# Fitting a nanobody to an archaeal winged helix

How does a binder hold a surface that mixes long, charged side chains with small nonpolar patches? It has to pair the charges and cover the patches without stranding polar groups away from water. That is the problem posed by this target, an archaeal protein containing a winged helix-turn-helix DNA-binding domain of the HrcA repressor type. All structures and binding outcomes here are computed, not measured.

Target sequence: METRLKKLDEIGLETSAFKVLCLLSFNNRPLKPLEIAEWISEKPSTVRARLSELKEYDLVLSTPEGYLSRLNQYDMLMKLYRELKKELCS

Starting nanobody: EVQLLESGGGLVQPGGSLRLSCAASGRSISRYELAWFRQAPGKERELVSEILLEGIISYADSVKGRFTISRDNSKNTLYLQMNSLKPEDTAVYYCNADLESRPDYLDYWGQGTLVTVSS

Predicted structure:
């Protein structure tokens, strides 16, 4: 959990990795790389590469039906809150 | 159920050659789209080359003419022949087997093999 949250904080909000993670964290079902690629307007190979990196960070997991986020919506909202706090209150 | 093991990485001088191998076990690679990816330190993982189910082969622009992807179904092995290596090719190289068009999605990755190109 702590290591997972540290890795989350290393992911920039404007990266394709964050877009993938956000899409998975706010959907309640596994998503396949082709579905993800269509939604975020990326090449399927790029999405597969991002998913592999996120999996190494223990932020997503792979199932026979697709990928799931290991983060809940609260974790993602707290990431956004921490980024906003840095920009406005530090 | 598919396990992928890369080999053939090492230290090589610019202009040199290496041949990477990816031995698969569990299932035949003939049923998968196959690819090589690479990841340099501090960089995002990127596609190097792939073989689609239809047999179509593609290469990243940065490696066209220098790298050749191939497979040997009888040995259940994917290869990447890398010629005219440049320092920019330094990375961990990963083998990937993917089958997304089936009801059950499966995406397999090896642990990687390091290629270092330096003088």
């Amino acid at each position: 959990m702590e290591t997972r949250l540290k890795k989350l904080d290393e992911i920039g909000l404007e990266t394709s990795a964050f877009k993938v993670l956000c899409l998975l964290s706010f959907n309640n079902r596994p998503l396949k790389p082709l579905e993800i690629a269509e939604w975020i307007s990326e090449k399927p190979s790029t999405v597969r590469a991002r998913l592999s990196e996120l999996k190494e960070y223990d932020l997503v997991l792979s199932t026979p039906e697709g990928y799931l986020s290991r983060l809940n919506q609260y974790d993602m909202l707290m990431k956004l809150y921490r980024e906003l706090k840095k920009e406005l209150c530090s | 159920e598919v396990q992928l093991l890369e080999s053939g990485g090492g230290l090589v001088q610019p202009g040199g050659s290496l041949r990477l191998s990816c031995a698969a076990s569990g299932r035949s690679i003939s049923r998968y789209e196959l690819a090589w990816f690479r990841q340099a330190p501090g960089k995002e993982r990127e596609l190097v080359s792939e073989i689609l189910l239809e047999g179509i082969i593609s290469y990243a622009d940065s490696v066209k003419g220098r790298f050749t992807i191939s497979r040997d179904n009888s040995k259940n092995t994917l290869y990447l022949q890398m010629n005219s290596l440049k320092p920019e090719d330094t990375a961990v190289y990963y083998c990937n087997a993917d089958l997304e068009s089936r009801p059950d999605y499966l995406d397999y990755w090896g642990q990687g093999t390091l290629v270092t190109v330096s003088s």

Numbering is sequential along each chain, with no antibody scheme.

At the start, the nanobody's framework residues Phe37, Glu44, Arg45, Leu47 and Trp109 meet the target's helical stretch from Ser45 to Glu56. Its CDR2 loop reaches target Arg48, while CDR3 also covers target Lys32, Pro33, Leu34 and Tyr67. This design is the first running best.

## D104L

What does leucine do in place of Asp104 in CDR3? Predicted affinity is far lower. The aspartate only grazes target Pro64, yet the mutant cannot be placed reliably on the target. So faint a contact does not explain the loss.

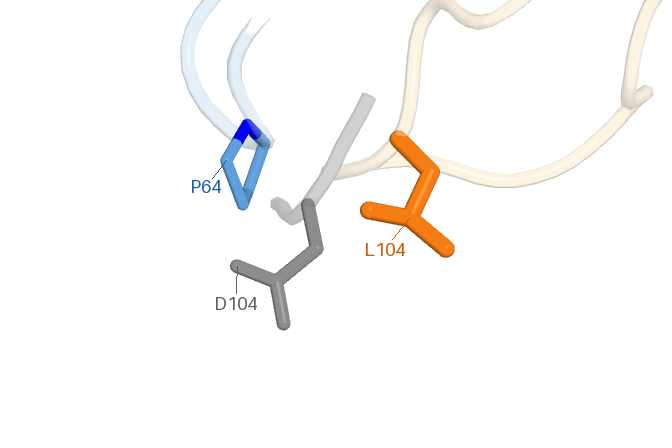
D104L beside target Pro64, with the old side chain gray, the new one orange and the target blue. Dashes in these pictures mark polar contacts in a single prediction; some don't hold up in repeat predictions, and the text doesn't count them.

## Y105G

Can glycine replace Tyr105 in CDR3? The mutant underperforms badly in silico. Tyrosine rests against target Lys32, Pro33 and Tyr67, and its backbone hydrogen-bonds to that of Pro64. Glycine leaves no dependable pose, probably because it removes the ring and loosens the loop.

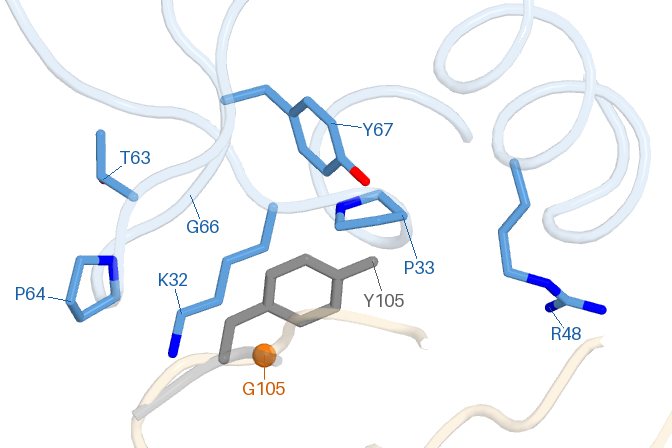
Y105G with target Lys32, Pro33, Arg48, Thr63, Pro64, Gly66 and Tyr67.

## E50W and D104V

How about tryptophan at CDR2 position 50 with valine at 104? The pair is expected to hurt severely. Glu50's salt bridge to target Arg48 and Asp104's light touch on Pro64 give way to an uncertain complex. Either change could be responsible.

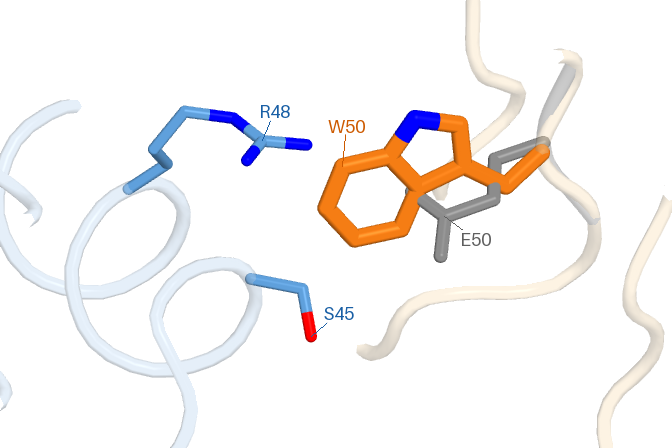
E50W laid onto the earlier design's pose, with target Ser45 and Arg48.

## R102S and P103E

What if CDR3 takes serine at 102 and glutamate at 103? This mutant outperforms the start in silico and becomes the running best. Arg102 only brushes target Lys32, whereas Ser102 and its neighbor Ser101 make backbone hydrogen bonds to it. Glu103, like the proline, hardly meets the target, and binder Trp109 loses its packing on Arg48. A more negative loop plausibly suits the lysine, though neither change is isolated.

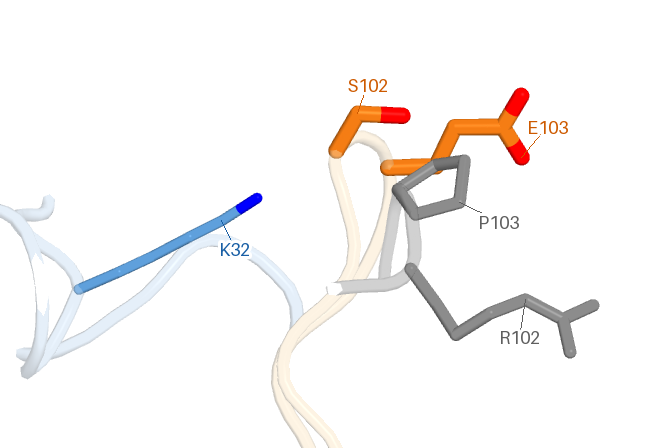
R102S and P103E with target Lys32.

## E100W

Does tryptophan suit CDR3 position 100? Predicted affinity is lower. Glu100 lies against target Lys32 and Leu34 and hydrogen-bonds to the Leu34 backbone. Tryptophan keeps only the Leu34 packing, and binder Ser101 loses its bond to Lys32. Extra bulk seems a poor trade for those polar contacts.

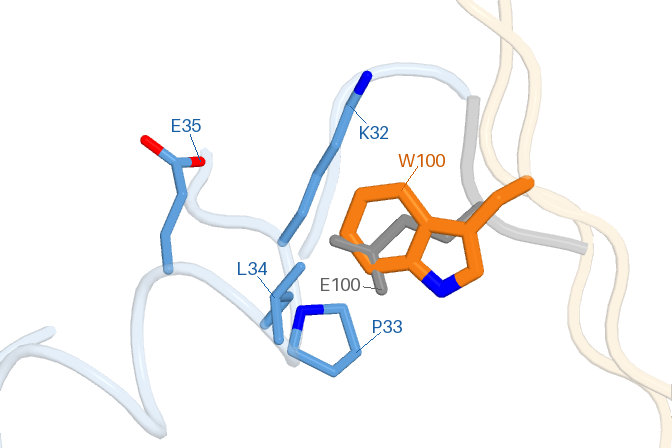
E100W with target Lys32, Pro33, Leu34 and Glu35.

## S102W

And tryptophan at 102? It is expected to hurt greatly. Serine bonds to target Lys32 through its backbone, but the mutant has no convincing pose. A large, rigid ring may keep the loop from taking that shape.

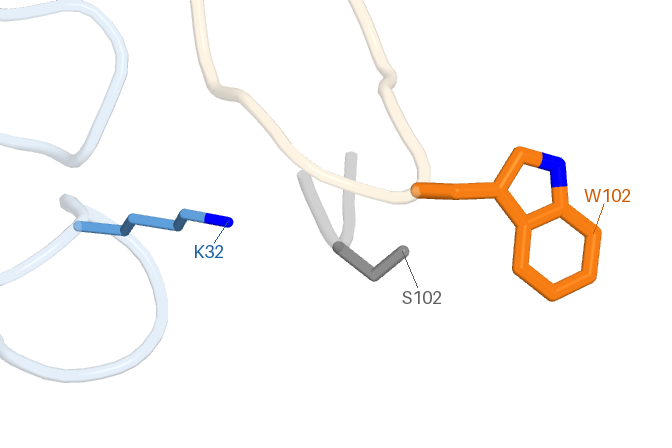
S102W with target Lys32.

## E100W and Y105W

What happens with tryptophans at both 100 and 105? Predicted affinity falls steeply. Both original residues lean on target Lys32, and without them the model finds no trustworthy arrangement. E100W is already unfavorable alone, and the larger ring at 105 may add to the damage.

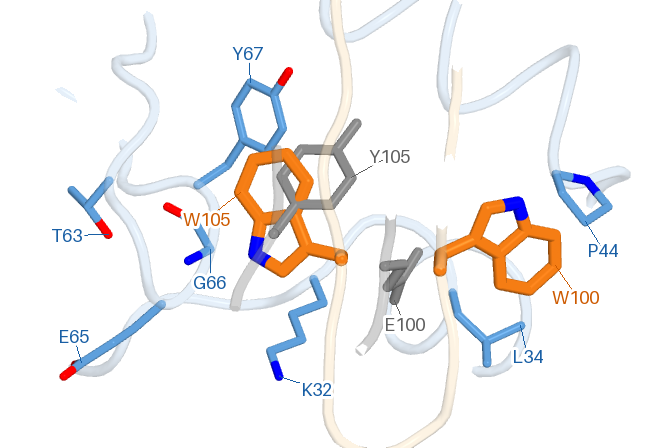
E100W and Y105W with target Lys32, Leu34, Pro44, Thr63, Glu65, Gly66 and Tyr67.

## S58E and D107E

How do glutamates fare at 58 in CDR2 and 107 in CDR3? Together they are expected to help, and both join the running best. Position 58 has no stable target contact before or after, and Glu107 keeps the aspartate's hydrogen bond to target Tyr67. Longer reach or added negative charge might matter, but the contacts do not say.

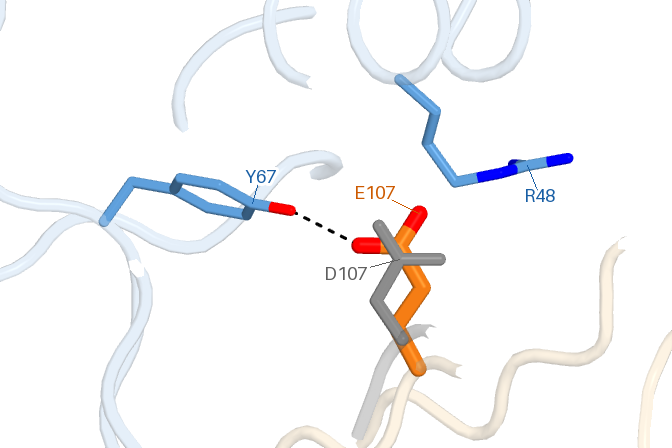
D107E with target Arg48 and Tyr67.

## E107Y

Can tyrosine take over from Glu107? It underperforms by a wide margin in silico. Glutamate hydrogen-bonds to target Tyr67, while the mutant's placement is unresolved. Since aspartate makes that bond too, the site probably prefers a carboxylate to a bulky ring.

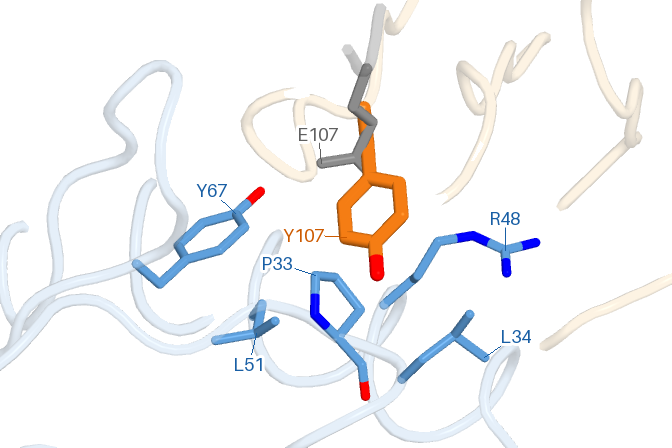
E107Y laid onto the earlier design's pose, with target Pro33, Leu34, Arg48, Leu51 and Tyr67.

## E50W and S102I

What about tryptophan at 50 with isoleucine at 102? Predicted affinity is much lower. No credible complex replaces the one in which Glu50 pairs with target Arg48 and Ser102 bonds to Lys32. Suspicion falls on E50W again, though it again has a companion.

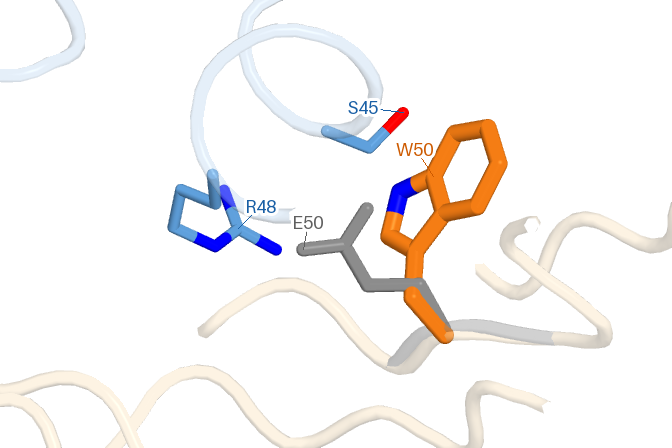
E50W superimposed on the earlier design's pose, with target Ser45 and Arg48.

## E100Q and Y105V

Do glutamine at 100 and valine at 105 fit? The mutant underperforms heavily in silico. Its pose is uncertain, and the chemistry suggests possible causes at both sites: glutamine removes a negative charge beside target Lys32, and valine lacks the ring that covers target Pro33 and Tyr67.

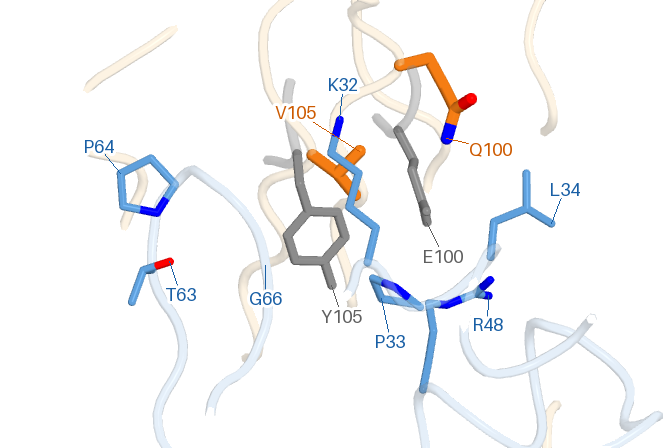
E100Q and Y105V with target Lys32, Pro33, Leu34, Arg48, Thr63, Pro64 and Gly66.

## A35P and Y105P

What do prolines do at 35 in CDR1 and at 105? They are expected to hurt sharply. Ala35 scarcely reaches target Arg48, while Tyr105 supplies packing and a backbone bond to target Pro64. The mutant cannot be placed with confidence. Proline restricts the backbone and lacks an amide hydrogen, so it could disrupt either site.

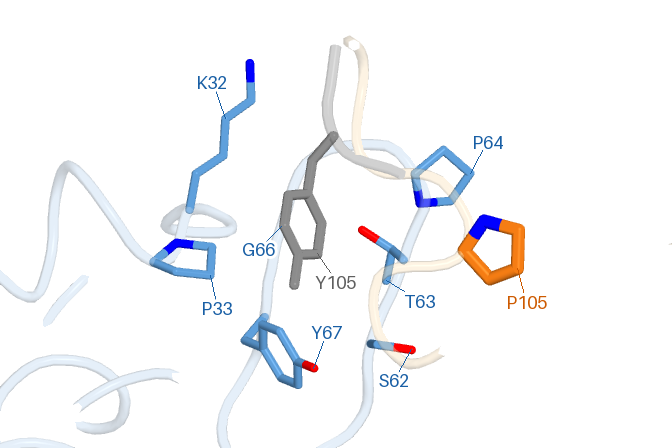
Y105P laid onto the earlier design's pose, with target Lys32, Pro33, Ser62, Thr63, Pro64, Gly66 and Tyr67.

## D104I

How does isoleucine do at 104? Predicted affinity is higher, making this the running best. Aspartate skims target Lys32 and Pro64, whereas isoleucine settles against Pro64, although binder Ser101 loses its bond to Lys32. Nonpolar packing cannot be the whole story, given leucine's result. Side-chain shape or the changes adopted since then may make the difference.

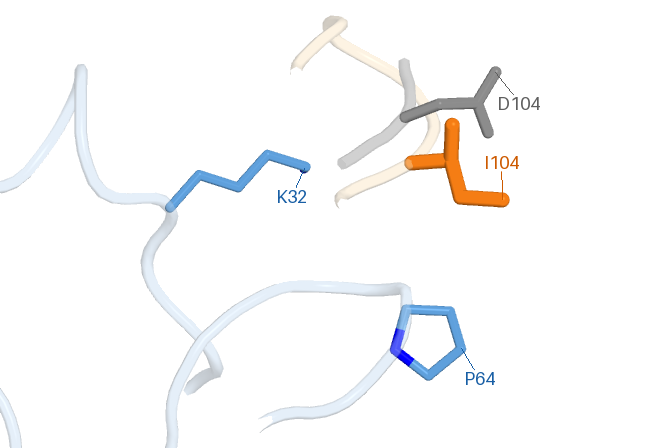
D104I with target Lys32 and Pro64.

## S102Q

What does glutamine bring to 102? Predicted affinity is about the same, so serine stays. Both residues bond to target Lys32 through the backbone, which may explain the indifference.

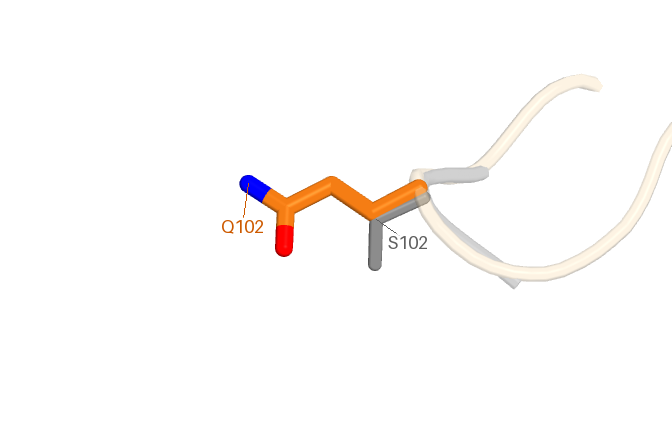
S102Q, with no target residue near enough to draw.

## Y105F

What if Tyr105 becomes phenylalanine? The mutant outperforms the running best in silico and replaces it. The ring still meets target Lys32, Pro33 and Tyr67, and here also Gly66, while binder Ser101 regains its bond to Lys32. Target Pro64 loses its backbone bond to 105 and its packing with Ile104. The ring appears to matter more than the hydroxyl, though this mixed exchange leaves the source of the gain unclear.

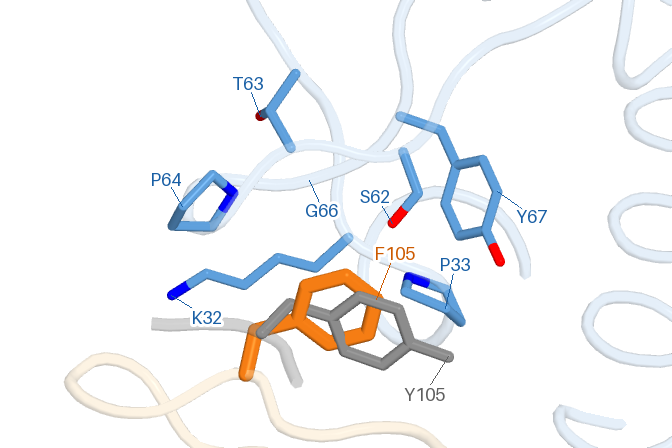
Y105F with target Lys32, Pro33, Ser62, Thr63, Pro64, Gly66 and Tyr67.

## S102D

Does aspartate suit 102? It performs about equally in silico, and serine remains. The backbone bond to target Lys32 persists, and the added charge forms no new salt bridge.

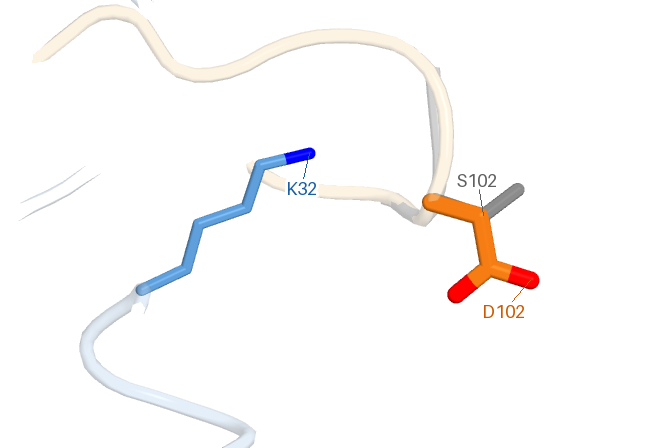
S102D with target Lys32.

## D98Q and E103S

How does CDR3 fare with glutamine at 98 and serine at 103? Predicted affinity is essentially unchanged, and neither is kept. Gln98 still lies against target Arg48, but the aspartate's salt bridge disappears, as does binder Asn96's hydrogen bond to that arginine. Position 103 stays at the fringe of target Lys32. The contacts do not explain why these losses cost so little.

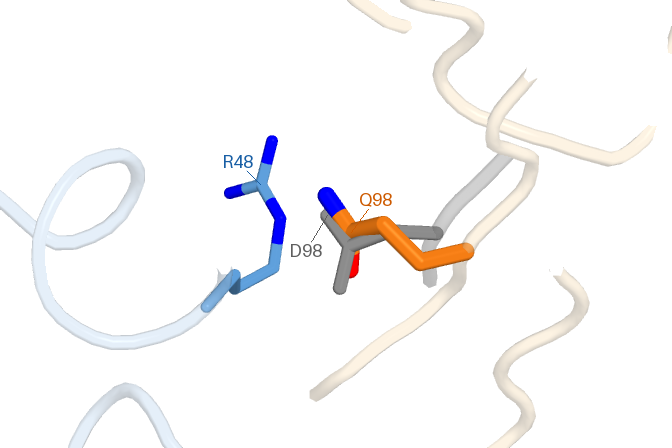
D98Q with target Arg48.

## R102S, P103E, S58E, D107E, D104I and Y105F together

The overall best design carries these six changes and far outperforms the start in silico, with a confidently modelled interface.

Final nanobody: EVQLLESGGGLVQPGGSLRLSCAASGRSISRYELAWFRQAPGKERELVSEILLEGIIEYADSVKGRFTISRDNSKNTLYLQMNSLKPEDTAVYYCNADLESSEIFLEYWGQGTLVTVSS

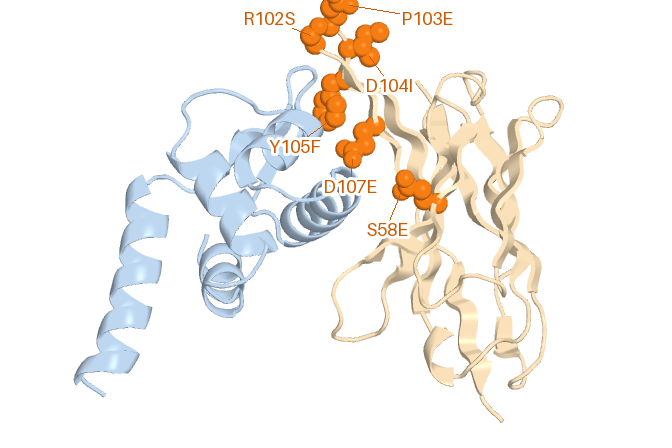
The final complex, with the target pale blue, the binder pale orange and side chains that differ from the start as orange spheres.

## What this target wants

The predictions favor a CDR3 fitted around target Lys32, Pro33, Leu34 and Tyr67. On the binder, that means phenylalanine at 105 for packing, glutamate at 100 for the Leu34 backbone, and an acid at 107 for Tyr67. Position 102 works through its backbone and accepts serine, glutamine or aspartate. Isoleucine suits 104, at least in the revised loop.

Along the target's helix, the modelled binder surrounds Arg48 with Glu50, Asn96 and Asp98, though the Asp98 salt bridge looks dispensable. Binder Phe37, Leu47 and Trp109 provide packing, while Glu44 and Arg45 pair with target Arg50 and Glu56, respectively. No mutant tests these framework contacts.

The predictions disfavor tryptophan at 100 or 102, tyrosine at 107, glycine at 105 and, in the starting loop, leucine at 104. Tryptophan at 50 and valine, proline or tryptophan at 105 also look risky, although that evidence comes only from combined changes.